A binder for this site on thioredoxin, from Gammaproteobacteria incertae sedis, faced a mixed chemical surface. Aromatic and aliphatic side chains from a strand and a helix lay among charged and polar groups, so covering the former risked taking water away from the latter. The starting design was a 66-residue minibinder with two helices. All structures and outcomes described here came from a predictive model, and none was measured in the laboratory.

Target sequence: MNLTQHHPLNLTGPHLPGGTKGGYHRPMQETLFQTIVSPDALKECIRREPAVLIWFTGPGCRLCQDLKPRVATLIGARFPRLALVEVDCARSPEAAAQSRVFSVPTLQIYFEGQHFITKGRSFSLTELSSDLERPYQLFFG

Starting binder: MEEELEEMIEEAMKGLFEMLQMFMQNYEEGEGGGEGSEEKEKLFDRLFRAWVELQRLLKRLKEQQQ

Computed backbone of the complex, before any changes:
Amino acid sequence: MNLTQHHPLNLTGPHLPGGTKGGYHRPMQETLFQTIVSPDALKECIRREPAVLIWFTGPGCRLCQDLKPRVATLIGARFPRLALVEVDCARSPEAAAQSRVFSVPTLQIYFEGQHFITKGRSFSLTELSSDLERPYQLFFG
Amino acid sequence: MEEELEEMIEEAMKGLFEMLQMFMQNYEEGEGGGEGSEEKEKLFDRLFRAWVELQRLLKRLKEQQQ
């Protein structure tokens, strides 16, 4: 349960305690975040994707490095219809500023182009999962 | 008139978002809370659906301006 031995490469198995979500969708880049390099690219992603998680990171952030693969594993296992994208705030400071992100790590989740969840600094993966479960079920469901 | 309507929809979405955030901040108990927990969950569901529906409506209105 605290042990995440599984890779989130497929949608075939639960990796965390909790219910299994039905439905298979086309595979996304399972454990890899798609890198966004400009504010226009970020806006396009938010507009185009039905639901997206944006991971804001930066150089020298050890917490970012530790949490990122764990977030990717959780999302791939339980919320696979969320697109995963990454913004390096040092390389794309305008994109971070437009998102009102002031520190890293921060994640934001959008549904239908609108911001819904922000988690920053330290958050538990259990907290993220609990917050996302009902909105995800209602949105896709 | 259409721009005024879009602004009104955006303001309603902002209000819904704030209510949804209050629900999320106040729900720290596990599953199966007390009597009011079921009523709050049903209200959350309705507010979230309304929030999504307004987003879709706003998208359609902006597309009509093309």

Each step altered the parent, meaning the best design up to that point. Every swap was in the binder, and residues numbered above 100 belong to the target.

## Step 1: F44→Q, D45→Y

In the second helix, F44 lay against target F116, R134 and P135, while D45 formed a salt bridge with R134 and touched L138. The variant ranked far worse and was dropped. It could not be placed reliably, perhaps because a nonpolar ring and a charge partner had been removed together.

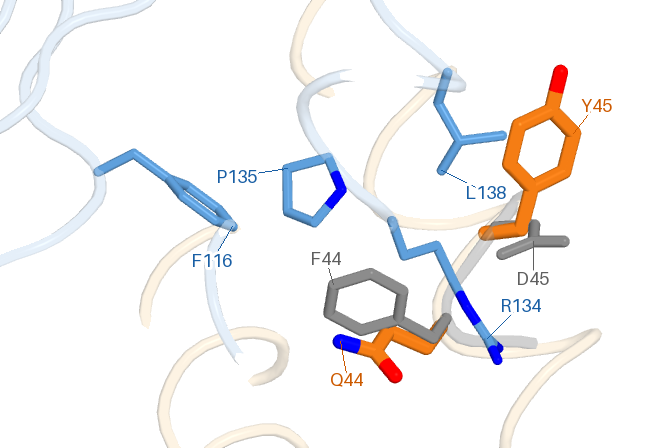
D45→Y and F44→Q, overlaid on the parent's pose, with old side chains gray, new ones orange and target F116, R134, P135 and L138 blue. Dashes in these pictures mark polar contacts in a single prediction; some don't hold up in repeat predictions, and the text doesn't count them.

## Step 2: F44→L, F48→W, Q55→E

One turn from F44 and its contacts, F48 nestled among target F111, F116, P135, L138 and F139; Q55 met E112 and Q114. This combination came out far behind in the prediction. No dependable binding geometry emerged. Tryptophan may have been too large at 48, although the other swaps could also have been responsible.

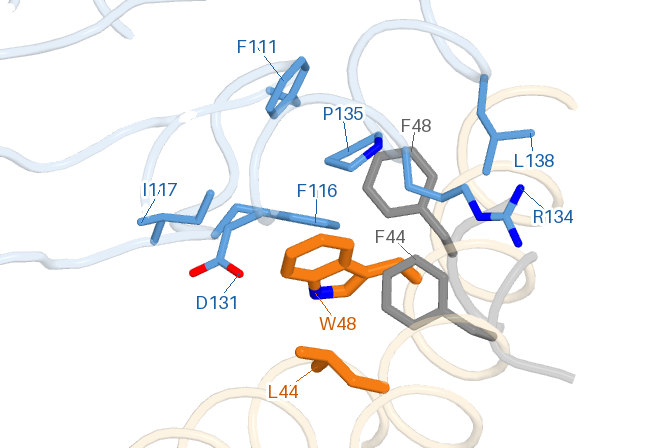
F48→W and F44→L beside target F111, F116, P135 and L138.

## Step 3: E10→R, L20→A, Y27→K

L20, in the first helix, rested on target F116. Neither E10 in that helix nor Y27 in the loop had a consistent partner. The variant ranked better and became the parent.

R10 and A20 made no lasting contact, and K27 only grazed S130 and D131. Elsewhere, F17 gained F111 and Q114, and Q21 added a hydrogen bond to the H115 backbone, while D45 lost L138 and W51 lost Q114 and F116. The benefit may have come from this resettling of the helices, but no single swap could be credited.

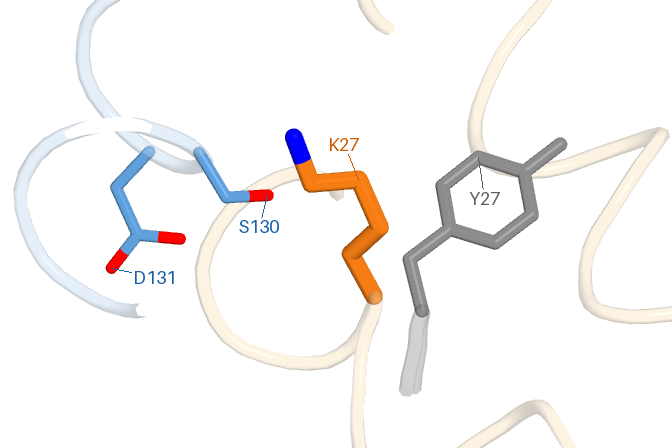
Y27→K near target S130 and D131.

## Step 4: F17→M, W51→F

F17 in the first helix contacted target F111, Q114, H115 and F116, and W51 in the second touched F111, E112 and F139. Together the swaps were predicted to strengthen binding, and both were carried forward.

M17 kept all those partners except H115, and F51 exchanged E112 for Q114. Binder M13 now reached E112, K14 reached Q114 and Q55 reached F139, although D45 stopped packing against R134. A flexible chain and a smaller ring plausibly let neighbouring residues approach while still covering the target's aromatic side chains.

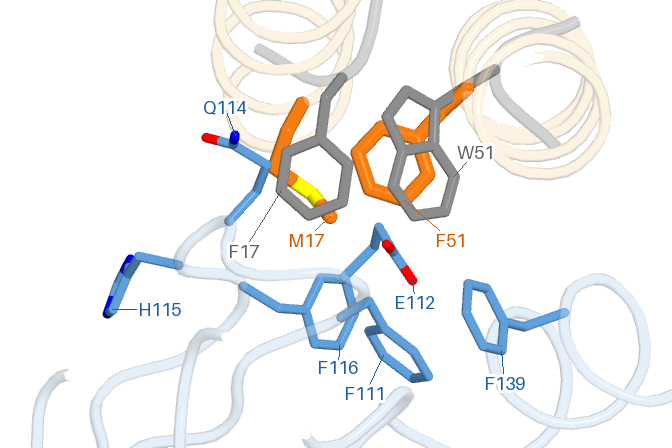
F17→M and W51→F among target F111, Q114, F116 and F139.

## Step 5: Q21→I, F44→D, F48→Y

Q21 hydrogen-bonded to the backbone of target H115 and F116, while F44 and F48 both covered F116 and P135. By the model, the variant was far less likely to bind than the new parent. Its placement was uncertain. Burying a carboxylate or hydroxyl against nonpolar surface is costly, which may explain the loss.

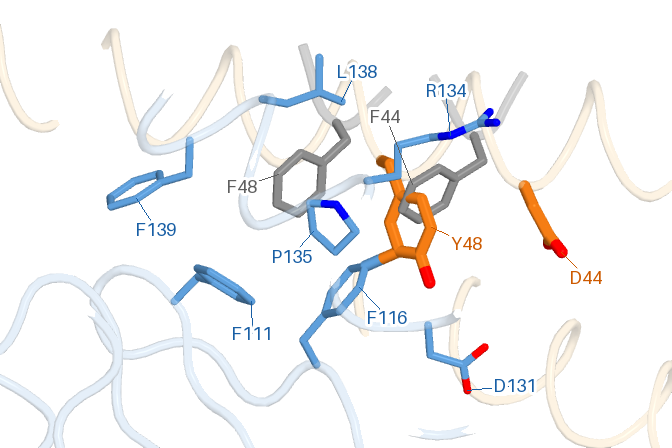
F48→Y and F44→D with target F111, F116, D131 and P135.

## Step 6: R10→Y, V52→W

In this parent, R10 formed a salt bridge with target E112, and V52 sat against F139. The pair ranked far lower, and the model found no convincing complex. Either the lost charge pair or crowding from a large indole in place of valine could have contributed.

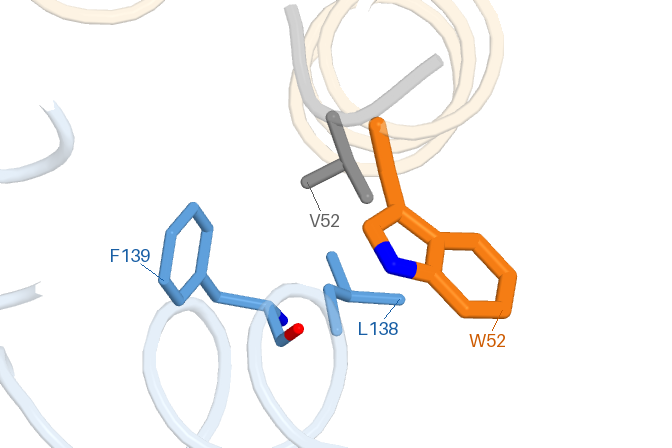
V52→W next to target L138 and F139.

## Step 7: K14→Q, F51→L, R56→S

K14 leaned on target Q114, F51 contacted F111, Q114 and F139, and R56 brushed L138, F139 and G141. These swaps were predicted to weaken binding greatly. The new contacts could not be read with confidence, but leucine may have lacked the flat face that suited the target's two phenylalanines.

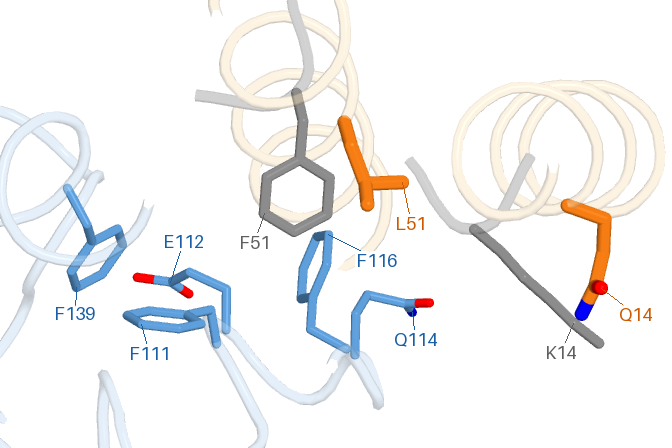
F51→L and K14→Q near target F111, Q114 and F139.

## Step 8: Q21→R, E39→R, F44→M

Q21 bonded to the target strand, F44 covered F116 and P135, and E39 had no regular partner. The variant ranked about level, so the parent stayed. R21 kept the hydrogen bond to the H115 backbone, M44 retained only F116, and R39 remained unengaged. Long, flexible chains apparently served as adequate substitutes in this combination.

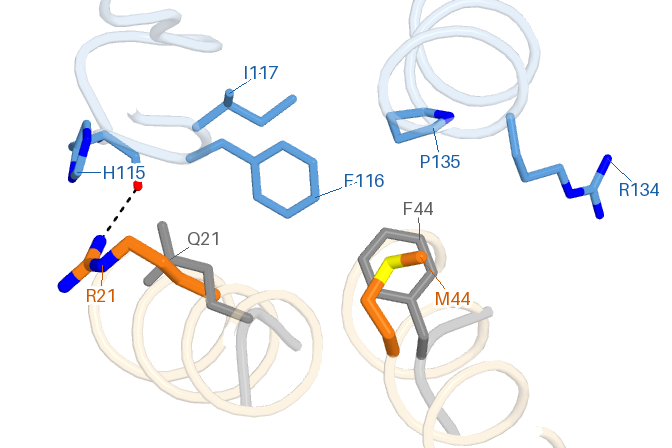
Q21→R and F44→M with target H115, F116 and P135.

## Step 9: M17→E, R49→Q, F51→I

M17 and F51 shared target F111 and Q114, also reaching F116 and F139 respectively, while R49 lay on L138. The result ranked far worse. E17 turned to H115 and bonded to its backbone, I51 met Q114 and F116, and Q49 scarcely reached L138. Both 17 and 51 had left F111, and Q21 lost its bond to the F116 backbone, losses that probably outweighed the new hydrogen bond.

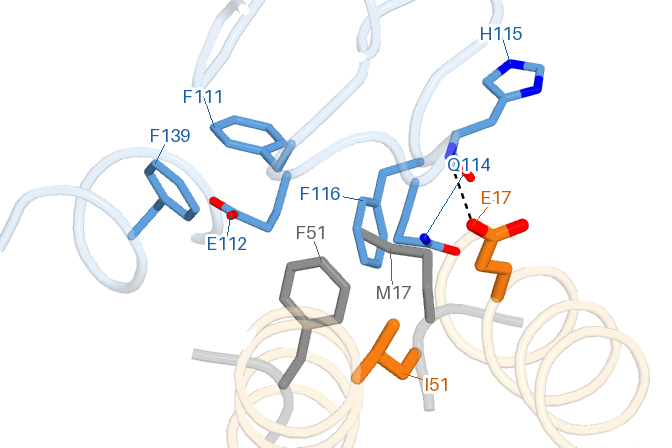
M17→E and F51→I among target F111, H115, F116 and F139.

## Step 10: R10→H, E41→T

R10 paired with target E112, whereas E41, in the second helix, no longer had a stable partner. The variant ranked lower. H10 merely skimmed Q114 and T41 stayed unengaged. Histidine is shorter and mostly neutral, so the missing salt bridge was the likeliest cause.

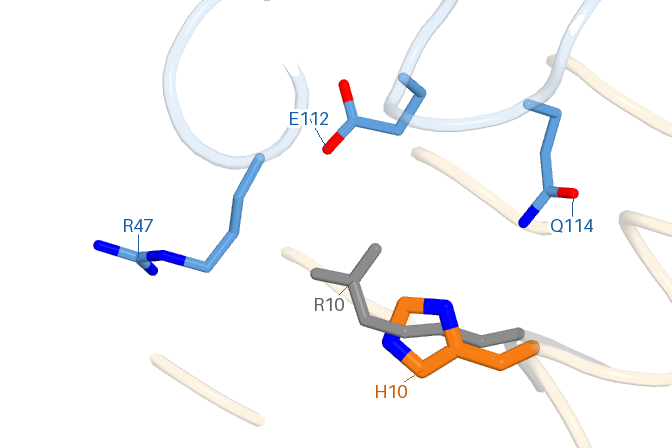
R10→H near target E112 and Q114.

## Step 11: R10→K, G15→A, M24→E

Along the first helix, R10 bridged to target E112, G15 had no steady partner, and M24 lay across F116, I117 and D131. The prediction put this variant far behind. K10 did not keep the bridge despite its charge, A15 added no contact, and E24 sat close to D131. Repulsion between these acids probably compounded the loss of packing.

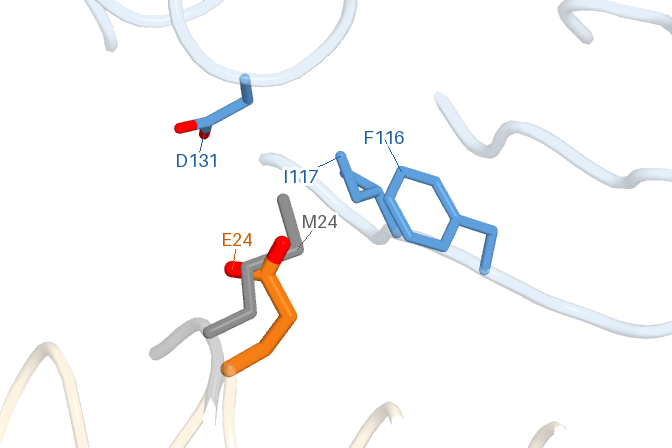
M24→E beside target F116, I117 and D131.

## Step 12: K14→R, E41→W

K14 rested on target Q114, and E41 was unengaged. The variant ranked worse. W41 reached R134, but R14 hardly met Q114, and binder Q21 lost its bond to the F116 backbone. These mixed changes did not point to a clear cause.

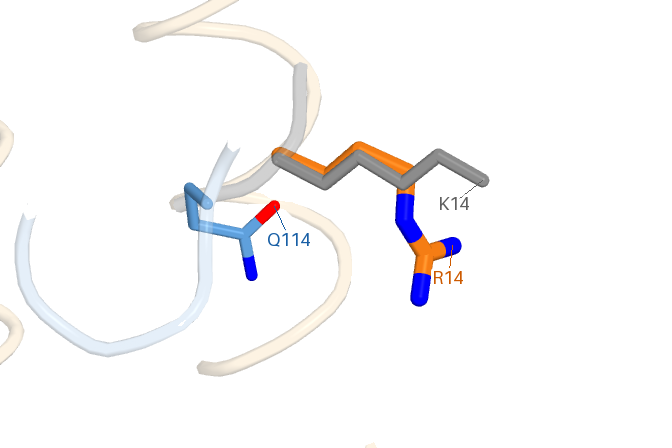
K14→R next to target Q114.

## Step 13: M24→I, F48→Y, L58→M

M24 covered target F116, I117 and D131, F48 sat among F111, F116, P135 and L138, and L58 grazed E112. The model judged binding far less likely and gave no trustworthy arrangement. As in step 5, a hydroxyl at 48 may have been poorly accommodated, though branching at 24 was another possibility.

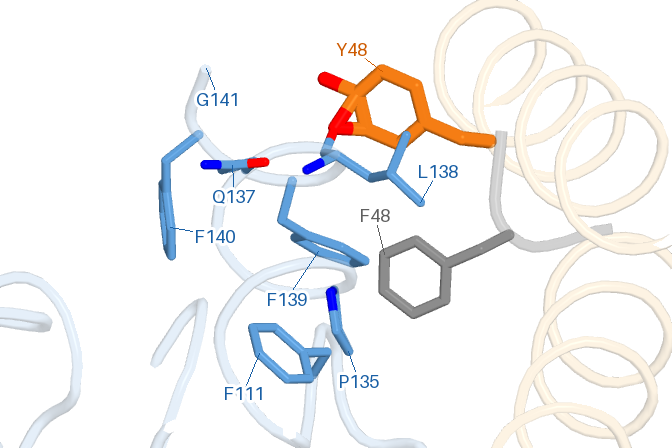
F48→Y with target F111, P135, L138 and F139.

## Step 14: Q21→Y, Q25→M

Q21 hydrogen-bonded to target H115 and F116, while Q25, a turn further along, had no persistent contact. The pair came out behind in the prediction. Y21 lay against F116 and I117 without those bonds, and M25 found no partner. A rigid ring may have fitted the strand less well than a flexible chain.

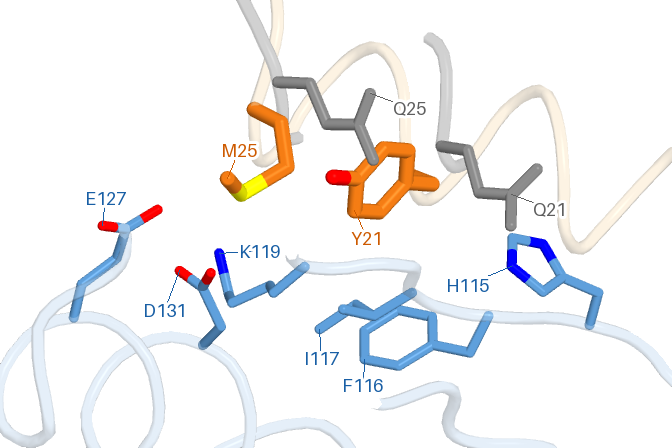
Q21→Y and Q25→M near target H115, F116 and I117.

## Step 15: V52→W, K62→R

V52 touched target F139, and K62, late in the second helix, only brushed E112. The variant ranked far lower and could not be positioned with confidence. Because K62→R was conservative and peripheral, this echo of step 6 suggested that tryptophan was too bulky at 52.

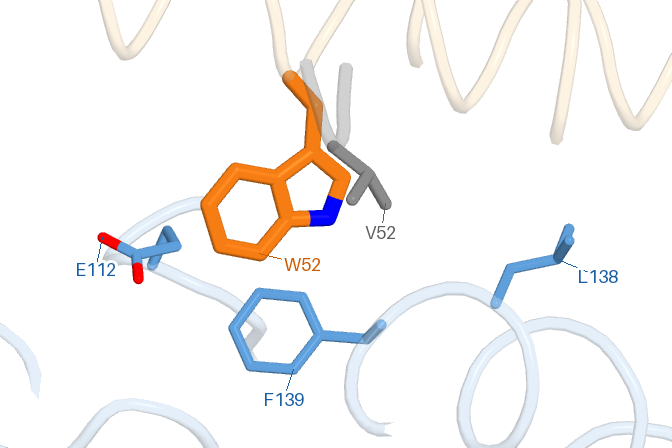
V52→W with target E112, L138 and F139.

## Step 16: R10→S, L58→Q

Both old residues approached target E112, R10 through a salt bridge and L58 only marginally. The swaps were predicted to weaken binding. Q58 kept the marginal contact, while S10 just reached Q114, which again implicated the lost charge pair.

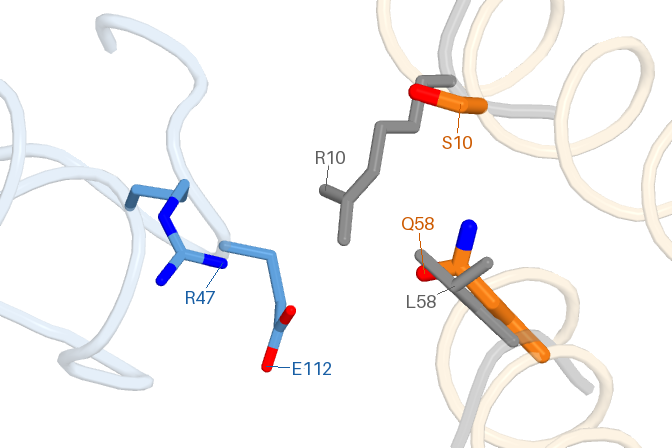
R10→S and L58→Q around target E112.

## Step 17: F51→I, V52→F

These neighbours both contacted target F139, and F51 also met F111 and Q114. Shifting the ring along by one position left the design ranked far worse. No reliable complex was obtained; isoleucine may have underfilled one space while phenylalanine crowded the next.

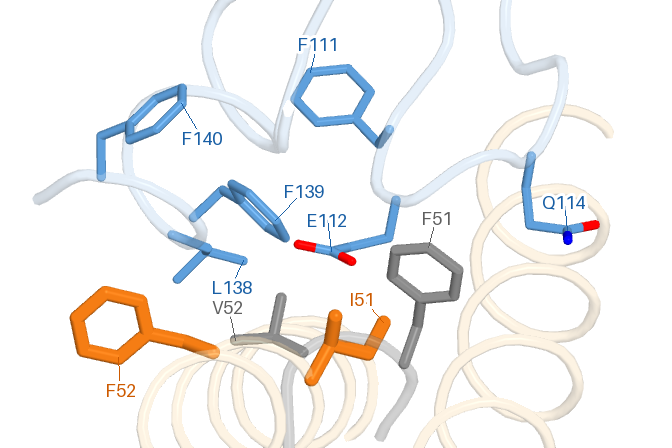
V52→F and F51→I beside target F111, Q114 and F139.

## Step 18: K14→R, Q21→M, K62→Y

K14 touched target Q114, Q21 bonded to the strand, and K62 skimmed E112. The ranking was essentially unchanged, and the parent was retained. R14 grazed Q114, Y62 had no lasting partner, and M21 lay on F116 without hydrogen bonds. Those bonds therefore seemed dispensable here, although renewed packing of binder D45 against R134 may have compensated.

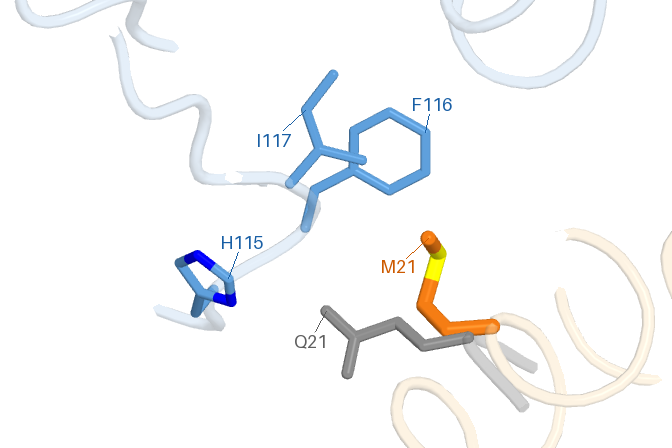
Q21→M near target H115, F116 and I117.

## Step 19: M13→Y, F51→Y, K62→Y

M13 rested against target E112, K62 lay just within its reach, and F51 contacted F111, Q114 and F139. With three tyrosines, the design came out far behind in the prediction. Its position was unresolved, so extra bulk at 13 and a buried hydroxyl at 51 remained only possible explanations.

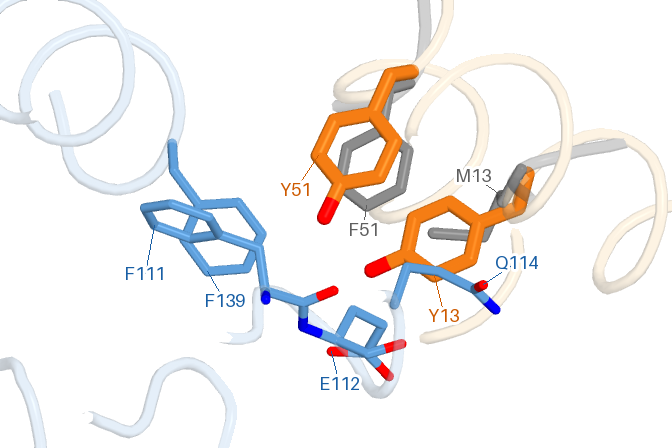
F51→Y and M13→Y, overlaid on the parent's pose, with target F111, E112, Q114 and F139.

## The final design and what the predictions favored

The best design was the one from step 4, carrying E10→R, F17→M, L20→A, Y27→K and W51→F. It ranked far better than the start, and its interface was predicted with moderate confidence.

Final binder: MEEELEEMIREAMKGLMEMAQMFMQNKEEGEGGGEGSEEKEKLFDRLFRAFVELQRLLKRLKEQQQ

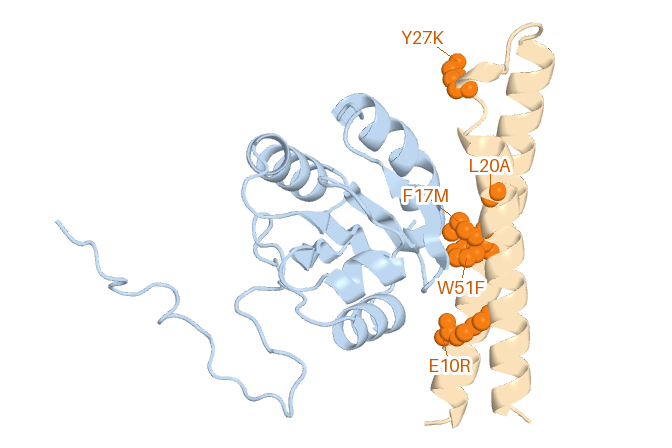
The final complex, with the target pale blue, the binder pale orange and side chains that differ from the start as orange spheres.

The predictions favored a closely fitted nonpolar core over target F111, F116, P135, L138 and F139. On the binder, this meant phenylalanine at 48 and 51, a compact valine at 52, methionine at 17 and 24, and phenylalanine or possibly methionine at 44. Around the core, they favored arginine at 10 to reach E112, and the best design kept K14 against Q114 and D45 paired with R134. Position 21 accepted flexible glutamine, arginine or methionine along the target strand.

Since swaps were always made in groups, these preferences remained inferences. The patterns to avoid were acids at 17, 24 or 44, larger or hydroxyl-bearing rings at 48, aliphatic chains or tyrosine at 51, aromatic bulk at 52, and loss of the arginine at 10.